Single and paired swaps in a nanobody modelled against an archaeal Mov34/MPN/PAD-1 family protein

A loop tyrosine, flanked by serines and followed closely by an arginine, was the most distinctive residue of the site on the target, an archaeal Mov34/MPN/PAD-1 family protein. The binder was a 118-residue nanobody. All structures and binding outcomes described here were predictions, with no experimental affinity data behind them.

Target sequence: MYKIKREVLGAIIEASKNTYPHEFFGVLGGSPGEKIVDELIVVPATYGRNFTLIKSHLIPFDSKMIGTVHSHPSYSSRPSKQDIATFGKMGSIHLIIAYPFNSESFNAFDSKGIKTAIELI

Starting nanobody: QVQLVQSGGGLVQAGGSLRLSCAASVRLFDLRGMGWYRQAPGKQRELVADIHRDGHTYYADSGKGRFTISRDNAKNTVYLQMNRLKPEDTAVYYCHAVPAGGPGDEAWGQGTQVTVSS

The predicted pose of the binder on its target:
């Protein structure tokens, strides 16, 4: 079961609120062996979800991308088919946080877009 | 289980208007929110508009300025008013809801066809 540090979720919440009404997109860093999300990596918005540009961006940070996060300006954390395609290319754990952007308004998904458990630590 | 029953839709000339309705089997306050998605042939289902139980509304760019979502809590019903319709709005429209609290799953309406002729 994946775990996420509270400070990382806090950063996701703040980024989502600050980007509203637009979607926030970020990269989750951490330890895939320990299944711990310990970092939010903000990438330039102009990259969109371009895997090649995002990976090139991560090289100087010596970070391991383990997944993604993005926000929905609506009440639903339901992934679109395009979200699921992104999940399949960009790591093992993916979060969608929805309005009103708090610890009760997000869900985690695996690389196939299937809802999965995540624990705050 | 939350049930969503849709009405409205049909064929309309470009520039015309339609109002879609979706009645929930529960009080709207028992839902986190309700909204509308649409799916054109060969395309993915996309969000059109929704309304959170606190009254906050969101509109996708495709219908912003032309579409208005509203609700009638006494009738447990949400409406989508669609004005200045374009042929590009042709799709099956689906009502959507998520229960507030607890482990309830999202609910979908049966779908209604909207066809906009040029």
């Amino acid at each position: 079961m994946y775990k996420i540090k509270r400070e990382v979720l806090g950063a996701i919440i703040e980024a989502s609120k600050n980007t509203y009404p637009h979607e926030f997109f970020g990269v989750l860093g951490g330890s895939p062996g320990e299944k711990i999300v310990d970092e939010l990596i903000v990438v330039p918005a102009t990259y969109g979800r371009n895997f090649t540009l995002i990976k090139s961006h991560l090289i100087p940070f010596d970070s391991k991308m383990i997944g993604t996060v993005h926000s929905h300006p609506s009440y639903s954390s339901r992934p679109s088919k395009q979200d699921i395609a992104t999940f399949g290319k960009m790591g093992s754990i993916h979060l969608i946080i929805a309005y009103p952007f708090n610890s009760e308004s997000f869900n985690a998904f695996d690389s196939k877009g299937i809802k999965t458990a995540i624990e705050l630590i | 289980q939350v049930q969503l029953v849709q009405s409205g839709g049909g064929l309309v000339q470009a520039g015309g208007s339609l109002r879609l309705s979706c009645a929930a089997s529960v009080r709207l306050f028992d839902l986190r929110g309700m909204g509308w998605y649409r799916q054109a042939p060969g395309k993915q289902r996309e969000l059109v508009a929704d309304i959170h139980r606190d009254g906050h509304t969101y509109y996708a760019d495709s219908g912003k300025g032309r579409f208005t979502i509203s609700r009638d809590n006494a009738k447990n019903t949400v409406y989508l008013q669609m004005n200045r319709l374009k042929p590009e709005d042709t799709a099956v429209y689906y009502c959507h809801a998520v229960p507030a609290g607890g482990p309830g799953d999202e609910a979908w309406g049966q779908g209604t066809q909207v066809t906009v002729s040029s």

Residues were numbered sequentially along each chain, without an antibody numbering scheme. In the starting model, that tyrosine, target Tyr75, lay among binder Asp50, His96 and Val98. The binder's CDR2 also reached target Tyr20, Pro73, Ser74 and Tyr99, while its CDR3 Glu106 and framework Trp108 met target Arg78. A script chose the swaps, all in the binder. Each mutant was built on and compared with the template, meaning the best design up to that point.

Mutant 1. Glutamate 106 in CDR3, which formed a salt bridge with target Arg78, was changed to tyrosine. In silico, affinity declined steeply relative to the template. The mutant could not be placed reliably on the target. A neutral ring cannot replace a carboxylate as the counter-charge to arginine, which probably accounted for the loss.

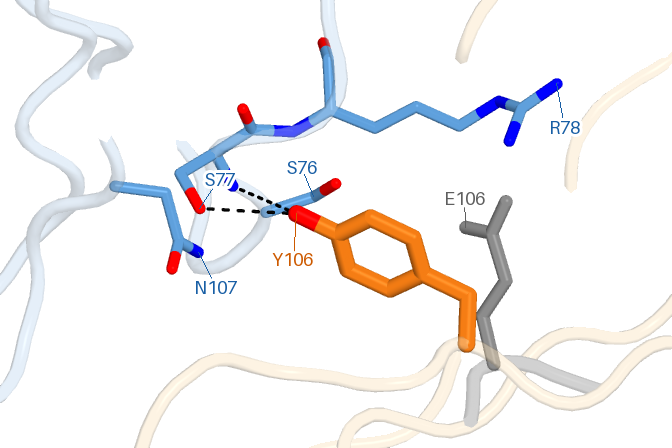
Glutamate 106 to tyrosine near target Ser76, Ser77, Arg78 and Asn107, with the old side chain gray, the new one orange and target residues blue. The close-ups each come from a single predicted structure, whose polar contacts are dashed; only those that persist from model to model count as bonds in the text.

Mutant 2. Tyrosine 58 to glycine was combined with glutamate 106 to glutamine. In CDR2, Tyr58 had rested against target Pro73 and Ser74, while Glu106 had paired with target Arg78. With these swaps, recognition of the target was expected to deteriorate sharply. No dependable binding mode emerged. Glycine removed the ring and glutamine the charge, and either could have been responsible.

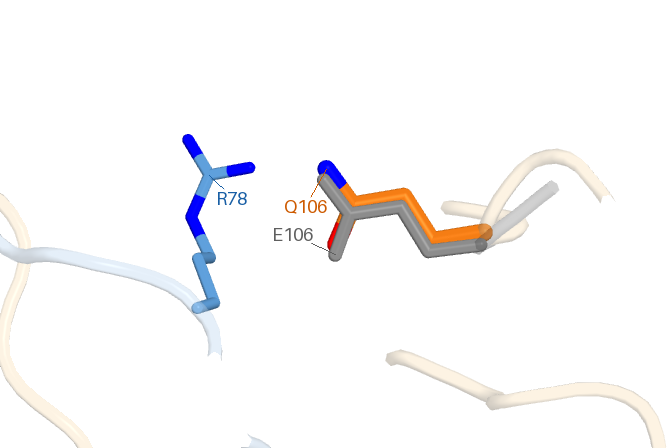
Glutamate 106 to glutamine beside target Arg78, with the mutant overlaid on the template's pose.

Mutant 3. The same positions, facing target Pro73 and Ser74 and target Arg78 respectively, received tyrosine 58 to phenylalanine and glutamate 106 to aspartate. Against the target, this form was predicted to perform worse than the template. Its placement was uncertain. Keeping the ring and the charge may have softened the loss, but the missing hydroxyl, the shorter acid or both apparently still carried a cost.

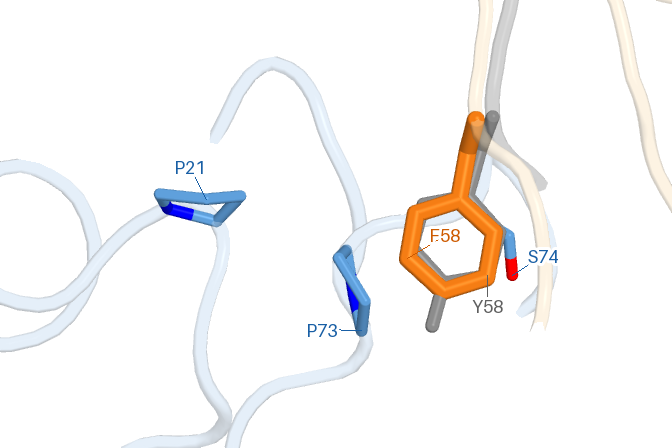
Tyrosine 58 to phenylalanine near target Pro21, Pro73 and Ser74.

Mutant 4. Tyrosine 58 to aspartate was made alone, replacing the ring that covered target Pro73 and Ser74. Computed affinity fell far below that of the template, and the model settled on no trustworthy pose. Aromatic faces stack well on proline, so a short, charged side chain was probably a poor match for this patch.

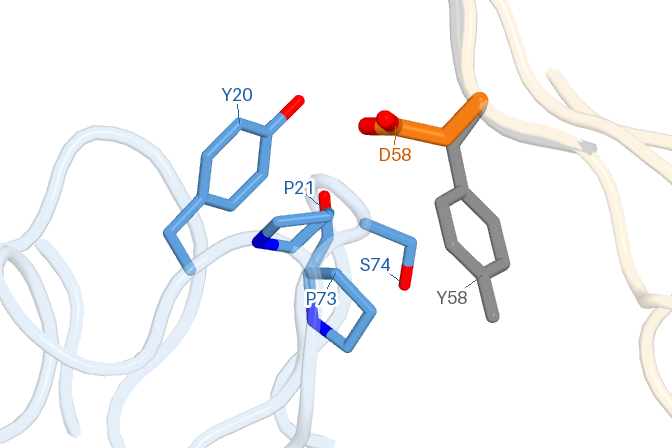
Tyrosine 58 to aspartate near target Tyr20, Pro21, Pro73 and Ser74, overlaid on the template's pose.

Mutant 5. Isoleucine 51 in CDR2, which only grazed target Tyr75, was changed to phenylalanine. Predicted binding was much weaker, and the complex could not be modelled with confidence. So marginal a contact did not explain the result. This position usually points into the nanobody fold, where a ring might have disturbed the support for CDR2.

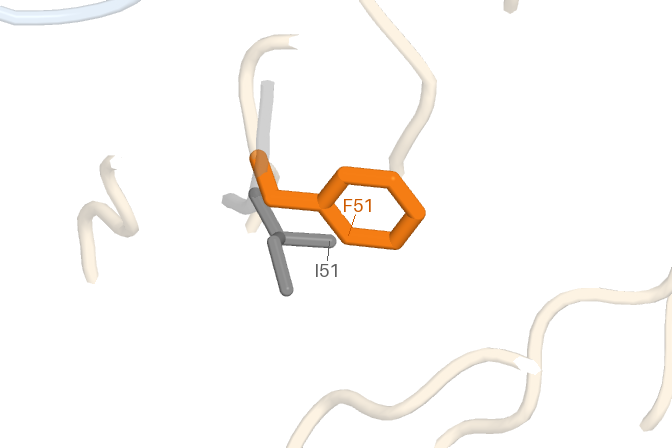
Isoleucine 51 to phenylalanine, with no target residue close enough to be drawn.

Mutant 6. Isoleucine 51 to valine was paired with alanine 97 to proline in CDR3. Both original residues had made only glancing contact with target Tyr75. Carrying these swaps, the binder was predicted to bind less well than the template. Its orientation was unresolved. A smaller side chain beneath CDR2 or a constrained backbone at the base of CDR3 might have altered the loops, although the contacts offered no explanation.

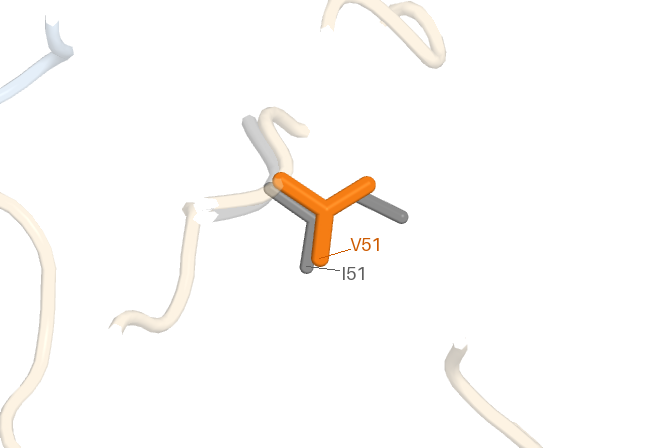
Isoleucine 51 to valine, overlaid on the template's pose, with no target residue within drawing range.

Mutant 7. Histidine 96 to leucine and valine 98 to glutamate were introduced together in CDR3. His96 had lain against target Tyr75 and hydrogen-bonded to it, including through its own backbone, and Val98 had touched the same residue. In silico, affinity improved greatly, and this mutant became the template. Leu96 scarcely reached target Tyr75, whereas Glu98 kept its position's contact with that residue and added a hydrogen bond to target Ser76. Elsewhere, binder Arg32 bonded to the backbone of target Tyr99, the binder Gly33 backbone bonded to target Tyr75, and binder His52 closed against Tyr75. Binder Asp50 lost touch with target Ser74. The tyrosine seemed to have been reseated among the binder's loops, but neither swap could be credited separately.

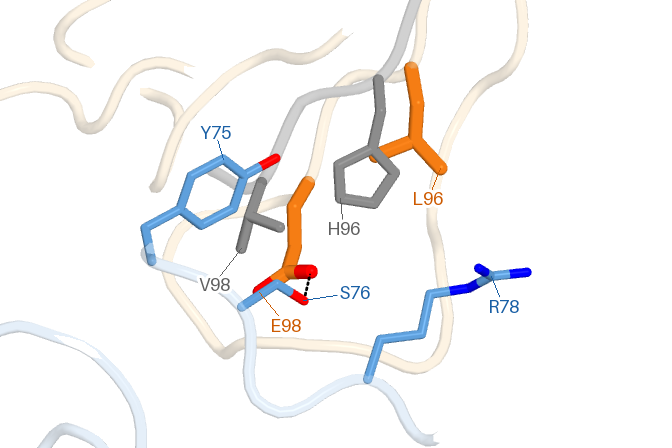
Histidine 96 to leucine and valine 98 to glutamate with target Tyr75, Ser76 and Arg78.

Mutant 8. Histidine 56 to lysine accompanied tyrosine 58 to phenylalanine in CDR2. His56 had hydrogen-bonded to target Tyr20 and lain against both Tyr20 and Tyr99, and Tyr58 had covered target Pro73 and Ser74. With this pair, recognition was expected to deteriorate. Lys56 kept the hydrogen bond and the Tyr99 contact but no longer lay against Tyr20. Phe58 retained its partners, and binder Glu98 moved closer to target Ser76. A flat imidazole may have suited the target tyrosines better than a flexible chain, though the hydroxyl lost at position 58 could also have mattered.

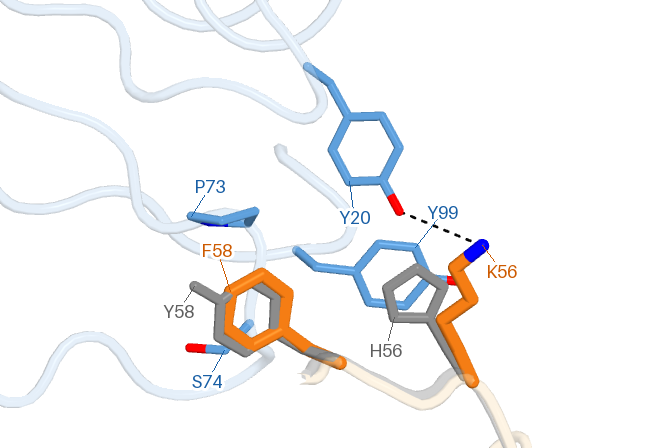
Histidine 56 to lysine and tyrosine 58 to phenylalanine with target Tyr20, Pro73, Ser74 and Tyr99.

Mutant 9. Aspartate 50 to serine was combined with glutamate 106 to tryptophan. Asp50 in CDR2 had bordered target Tyr75, and Glu106 had lain along target Arg78 in a salt bridge. This form was predicted to perform far worse than the template, with no credible docking arrangement. Loss of the charge pair was a likely contributor, as in mutant 1, but the serine's share was unknown.

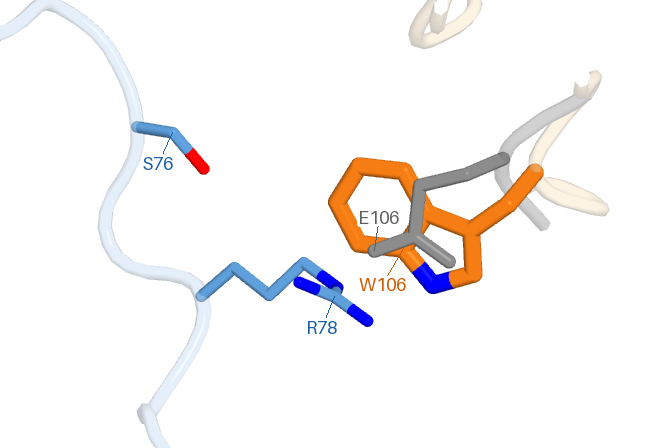
Glutamate 106 to tryptophan near target Ser76 and Arg78, overlaid on the template's pose.

Mutant 10. Arginine 32 in CDR1 was changed to histidine. The arginine had rested on target Tyr75 and hydrogen-bonded to the backbones of target Tyr75 and Tyr99. Computed affinity rose, and the swap was carried forward in a new template. His32 kept the Tyr75 interactions and gave up the Tyr99 bond. Binder Glu98 gained a hydrogen bond to target Tyr75 and a salt bridge with target Arg78, and binder Gly101 formed a backbone-to-backbone bond with target Ser77. Binder Trp108 left Arg78. The compact, largely neutral histidine may have let CDR3 settle more closely on the target loop.

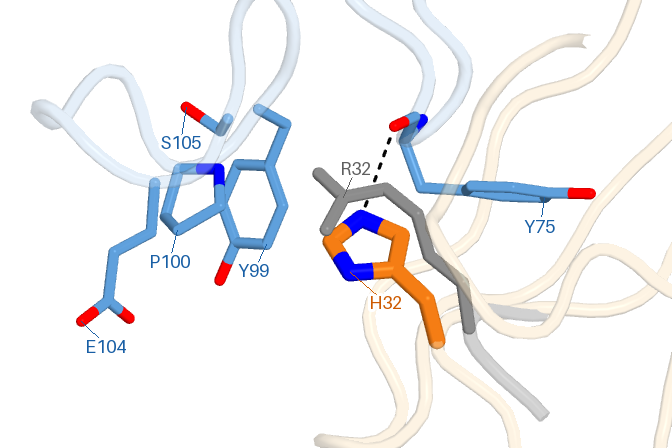
Arginine 32 to histidine near target Tyr75, Tyr99 and Pro100.

Mutant 11. Isoleucine 51, still at the fringe of target Tyr75, was changed to tyrosine. Predicted binding was weaker than for the template. Tyr51 made the same faint contact, while binder Pro103 in CDR3 parted from target Pro79. As with the earlier swaps here, the effect appeared indirect, perhaps because isoleucine fitted the binder's own fold best.

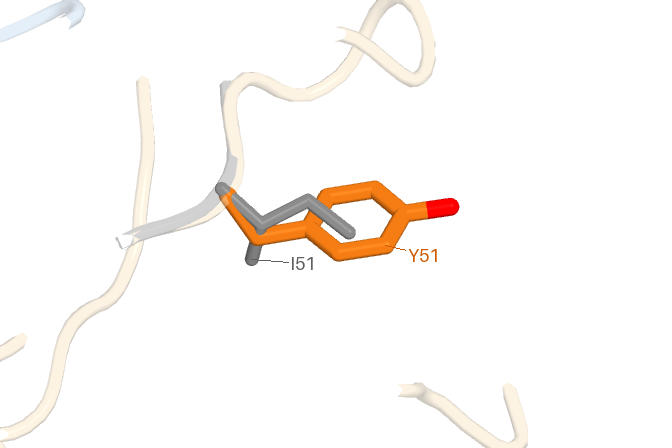
Isoleucine 51 to tyrosine, with no target residue near enough to be shown.

Mutant 12. Glycine 33 to isoleucine in CDR1 was paired with leucine 96 to aspartate. Both residues had brushed target Tyr75, and Leu96 had also skirted target Arg78. Carrying both swaps, the binder was expected to bind far less well, and its position on the target was indeterminate. A branched side chain might have crowded the tyrosine, or the new carboxylate might have been unfavorably buried.

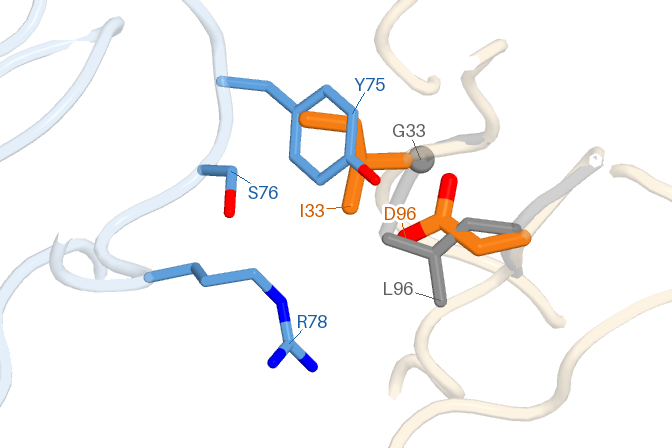
Glycine 33 to isoleucine and leucine 96 to aspartate near target Tyr75, Ser76 and Arg78, overlaid on the template's pose.

Mutant 13. Leucine 96 to methionine was made with glycine 101 to glutamate in CDR3. Leu96 had lightly touched target Tyr75 and Arg78, and the Gly101 backbone had hydrogen-bonded to target Ser77. In silico, affinity declined markedly. Met96 grazed target Tyr75 and Ser76, and Glu101 found no lasting partner. Binder His32 lost its bond to the target Tyr75 backbone, and binder Glu98 lost its hydrogen bond to Tyr75 and salt bridge with Arg78. The close approach to Ser77 may have required glycine, although a contribution from methionine was not excluded.

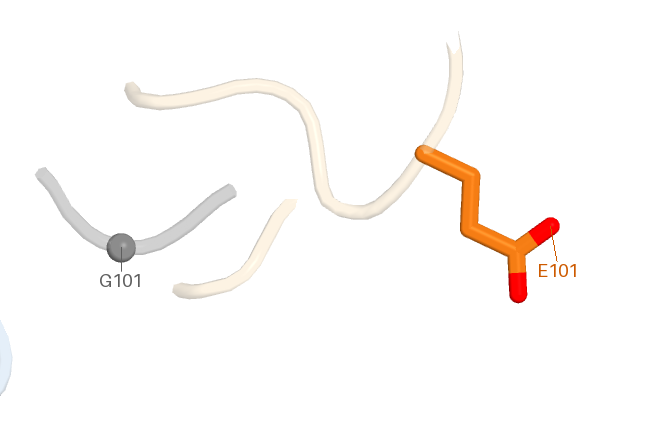
Glycine 101 to glutamate, with the template overlaid on the new pose and no target residue close enough to be drawn.

Mutant 14. Histidine 32 to arginine, a reversion, accompanied glycine 101 to lysine. His32 had leaned on target Tyr75 and bonded to its backbone, and Gly101 had bonded to target Ser77. Recognition was predicted to deteriorate severely. Arg32 preserved the Tyr75 interactions, but the Lys101 backbone bonded to target Lys115 instead of Ser77. Binder Glu98 again lost its Tyr75 hydrogen bond and Arg78 salt bridge. New contacts from binder Met34, Asp50 and Trp108, to target Tyr75, Ser74 and Arg78 respectively, evidently did not compensate. Both swaps may have contributed, since the reversion undid the gain of mutant 10 and the lysine appeared to redirect CDR3.

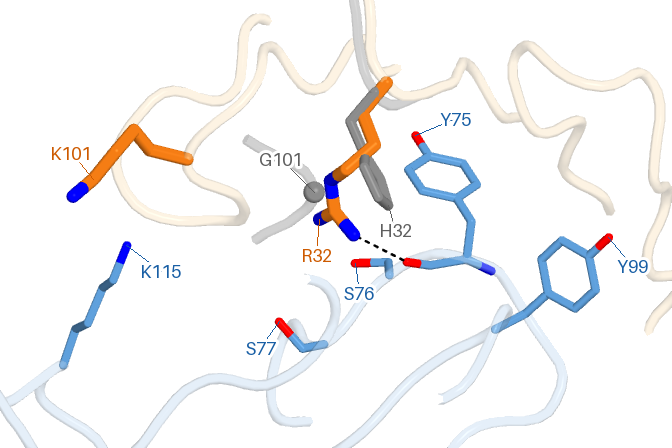
Histidine 32 to arginine and glycine 101 to lysine with target Tyr75, Ser76, Ser77, Tyr99 and Lys115.

Mutant 15. Glycine 102 in CDR3, which passed lightly over target Ser76, Ser77, Arg78 and Asn107, was changed to proline. This form performed far worse than the template in the prediction. Pro102 held no stable contact, and the same His32 and Glu98 bonds were lost from the binder as in mutant 13. Proline probably prevented a backbone turn open to glycine, with effects well beyond its own position.

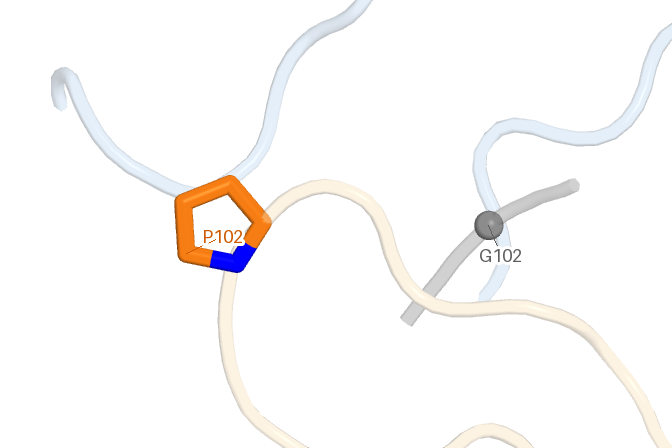
Glycine 102 to proline, with the template overlaid on the new pose and no target residue within drawing range.

Mutant 16. Methionine 34 to glutamine in CDR1 was combined with glutamate 106 to aspartate. Met34 had been marginal to target Tyr75, and Glu106 had run alongside target Arg78 in a salt bridge. Computed affinity fell steeply. The Gln34 backbone gained a hydrogen bond to target Tyr75, while binder His32 lost its bond to that residue's backbone. Asp106 kept the salt bridge without the side-by-side contact. Charge pairing alone was thus insufficient, and either the shorter acid or a polar residue at the usually buried position 34 may have been at fault.

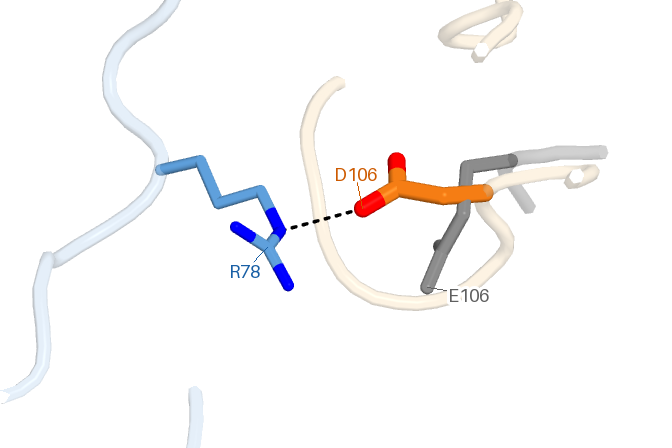
Glutamate 106 to aspartate beside target Arg78.

Mutant 17. Aspartate 50 to glutamate and aspartate 54 to phenylalanine were introduced in CDR2. Asp50 had adjoined target Tyr75, and Asp54 had touched and hydrogen-bonded to target Tyr99. Predicted binding was much weaker, and no reliable complex was obtained. Phenylalanine could not have supplied the side-chain hydrogen bond, and the longer glutamate might have crowded Tyr75, but these effects were not separated.

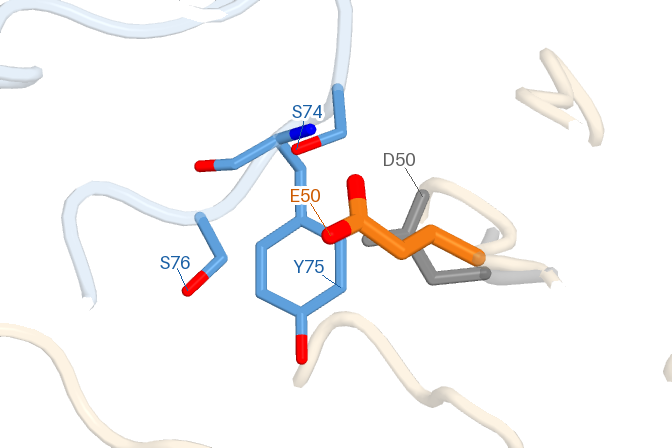
Aspartate 50 to glutamate near target Ser74, Tyr75 and Ser76, overlaid on the template's pose.

Mutant 18. Aspartate 54 to glycine was paired with proline 103 to aspartate. Asp54 had bonded to target Tyr99, and Pro103 in CDR3 had nestled against target Arg78, Pro79 and Phe109. With both swaps, the binder was expected to bind far less well than the template. Its pose was poorly defined. Removing the Tyr99 partner and placing a charge against a largely nonpolar patch were both plausible causes.

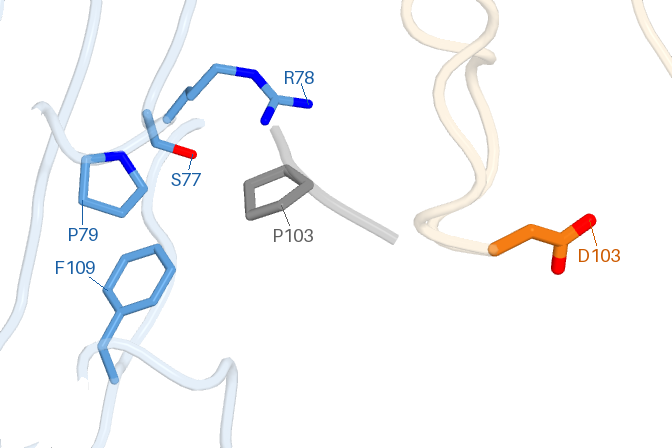
Proline 103 to aspartate near target Ser77, Arg78, Pro79 and Phe109, overlaid on the template's pose.

Mutant 19. Glycine 33 to serine was made with glutamate 106 to phenylalanine. Gly33 had skimmed target Tyr75, and Glu106 had formed its salt bridge along target Arg78. In silico, affinity declined sharply, and the binder could not be positioned with any certainty. The result matched those of the other aromatic residues at position 106, pointing again to the lost charge pair, although the serine may have added to it.

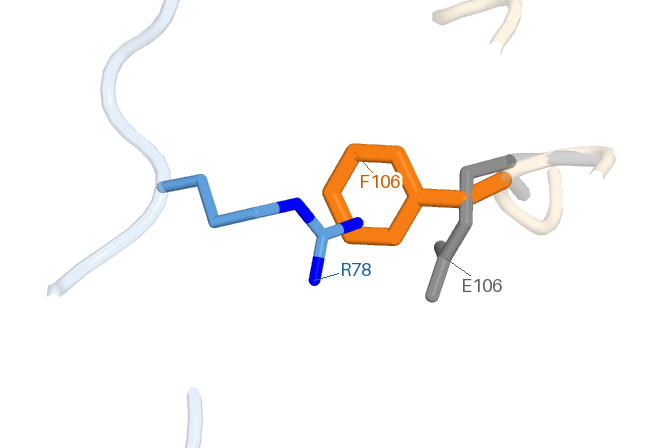
Glutamate 106 to phenylalanine beside target Arg78, overlaid on the template's pose.

The best design overall was mutant 10, which carried histidine 96 to leucine, valine 98 to glutamate and arginine 32 to histidine. It was predicted to bind far better than the starting nanobody. Its interface was modelled with confidence and also included a contact between framework Gln44 and target Lys81.

Final nanobody: QVQLVQSGGGLVQAGGSLRLSCAASVRLFDLHGMGWYRQAPGKQRELVADIHRDGHTYYADSGKGRFTISRDNAKNTVYLQMNRLKPEDTAVYYCLAEPAGGPGDEAWGQGTQVTVSS

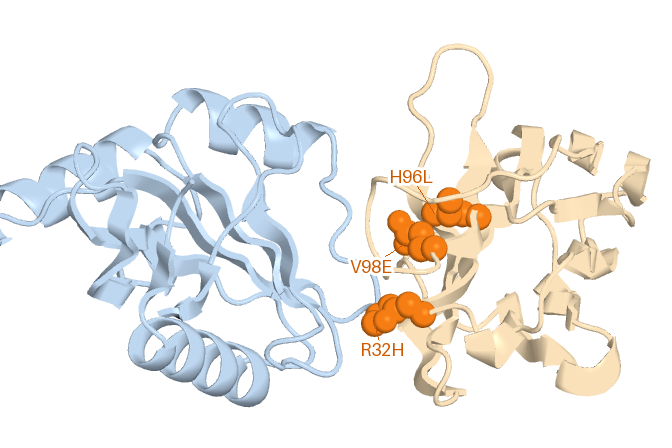
The whole final complex, with the target pale blue, the binder pale orange and the side chains that differ from the start as orange spheres.

Taken together, the predictions favored a binder that surrounded target Tyr75 and offered acidic partners to target Arg78. At the tyrosine, they preferred histidine to arginine at binder position 32, with Asp50 and His52 alongside and the jointly introduced Leu96 and Glu98 in CDR3. At the arginine, they favored glutamate at both 98 and 106. The binder's CDR3 did best with glycines at 101 and 102, allowing a backbone approach to target Ser77, and with nonpolar Pro103 against target Pro79 and Phe109. In CDR2, the favored arrangement was an aromatic Tyr58 over target Pro73 and Ser74, with hydrogen bonds from binder Asp54 to target Tyr99 and from binder His56 to target Tyr20.

Single swaps argued against tyrosine at binder position 106, aspartate at 58, proline at 102 and aromatic rings at 51. Paired swaps, less conclusively, argued against other replacements of binder Glu106 and against changing Gly33, Met34, Asp50, Asp54, His56, Gly101 or Pro103. The predictions also favored preserving Ile51 and Gly102 despite their minimal contact with the target, probably because they shaped the loops that carried the interface.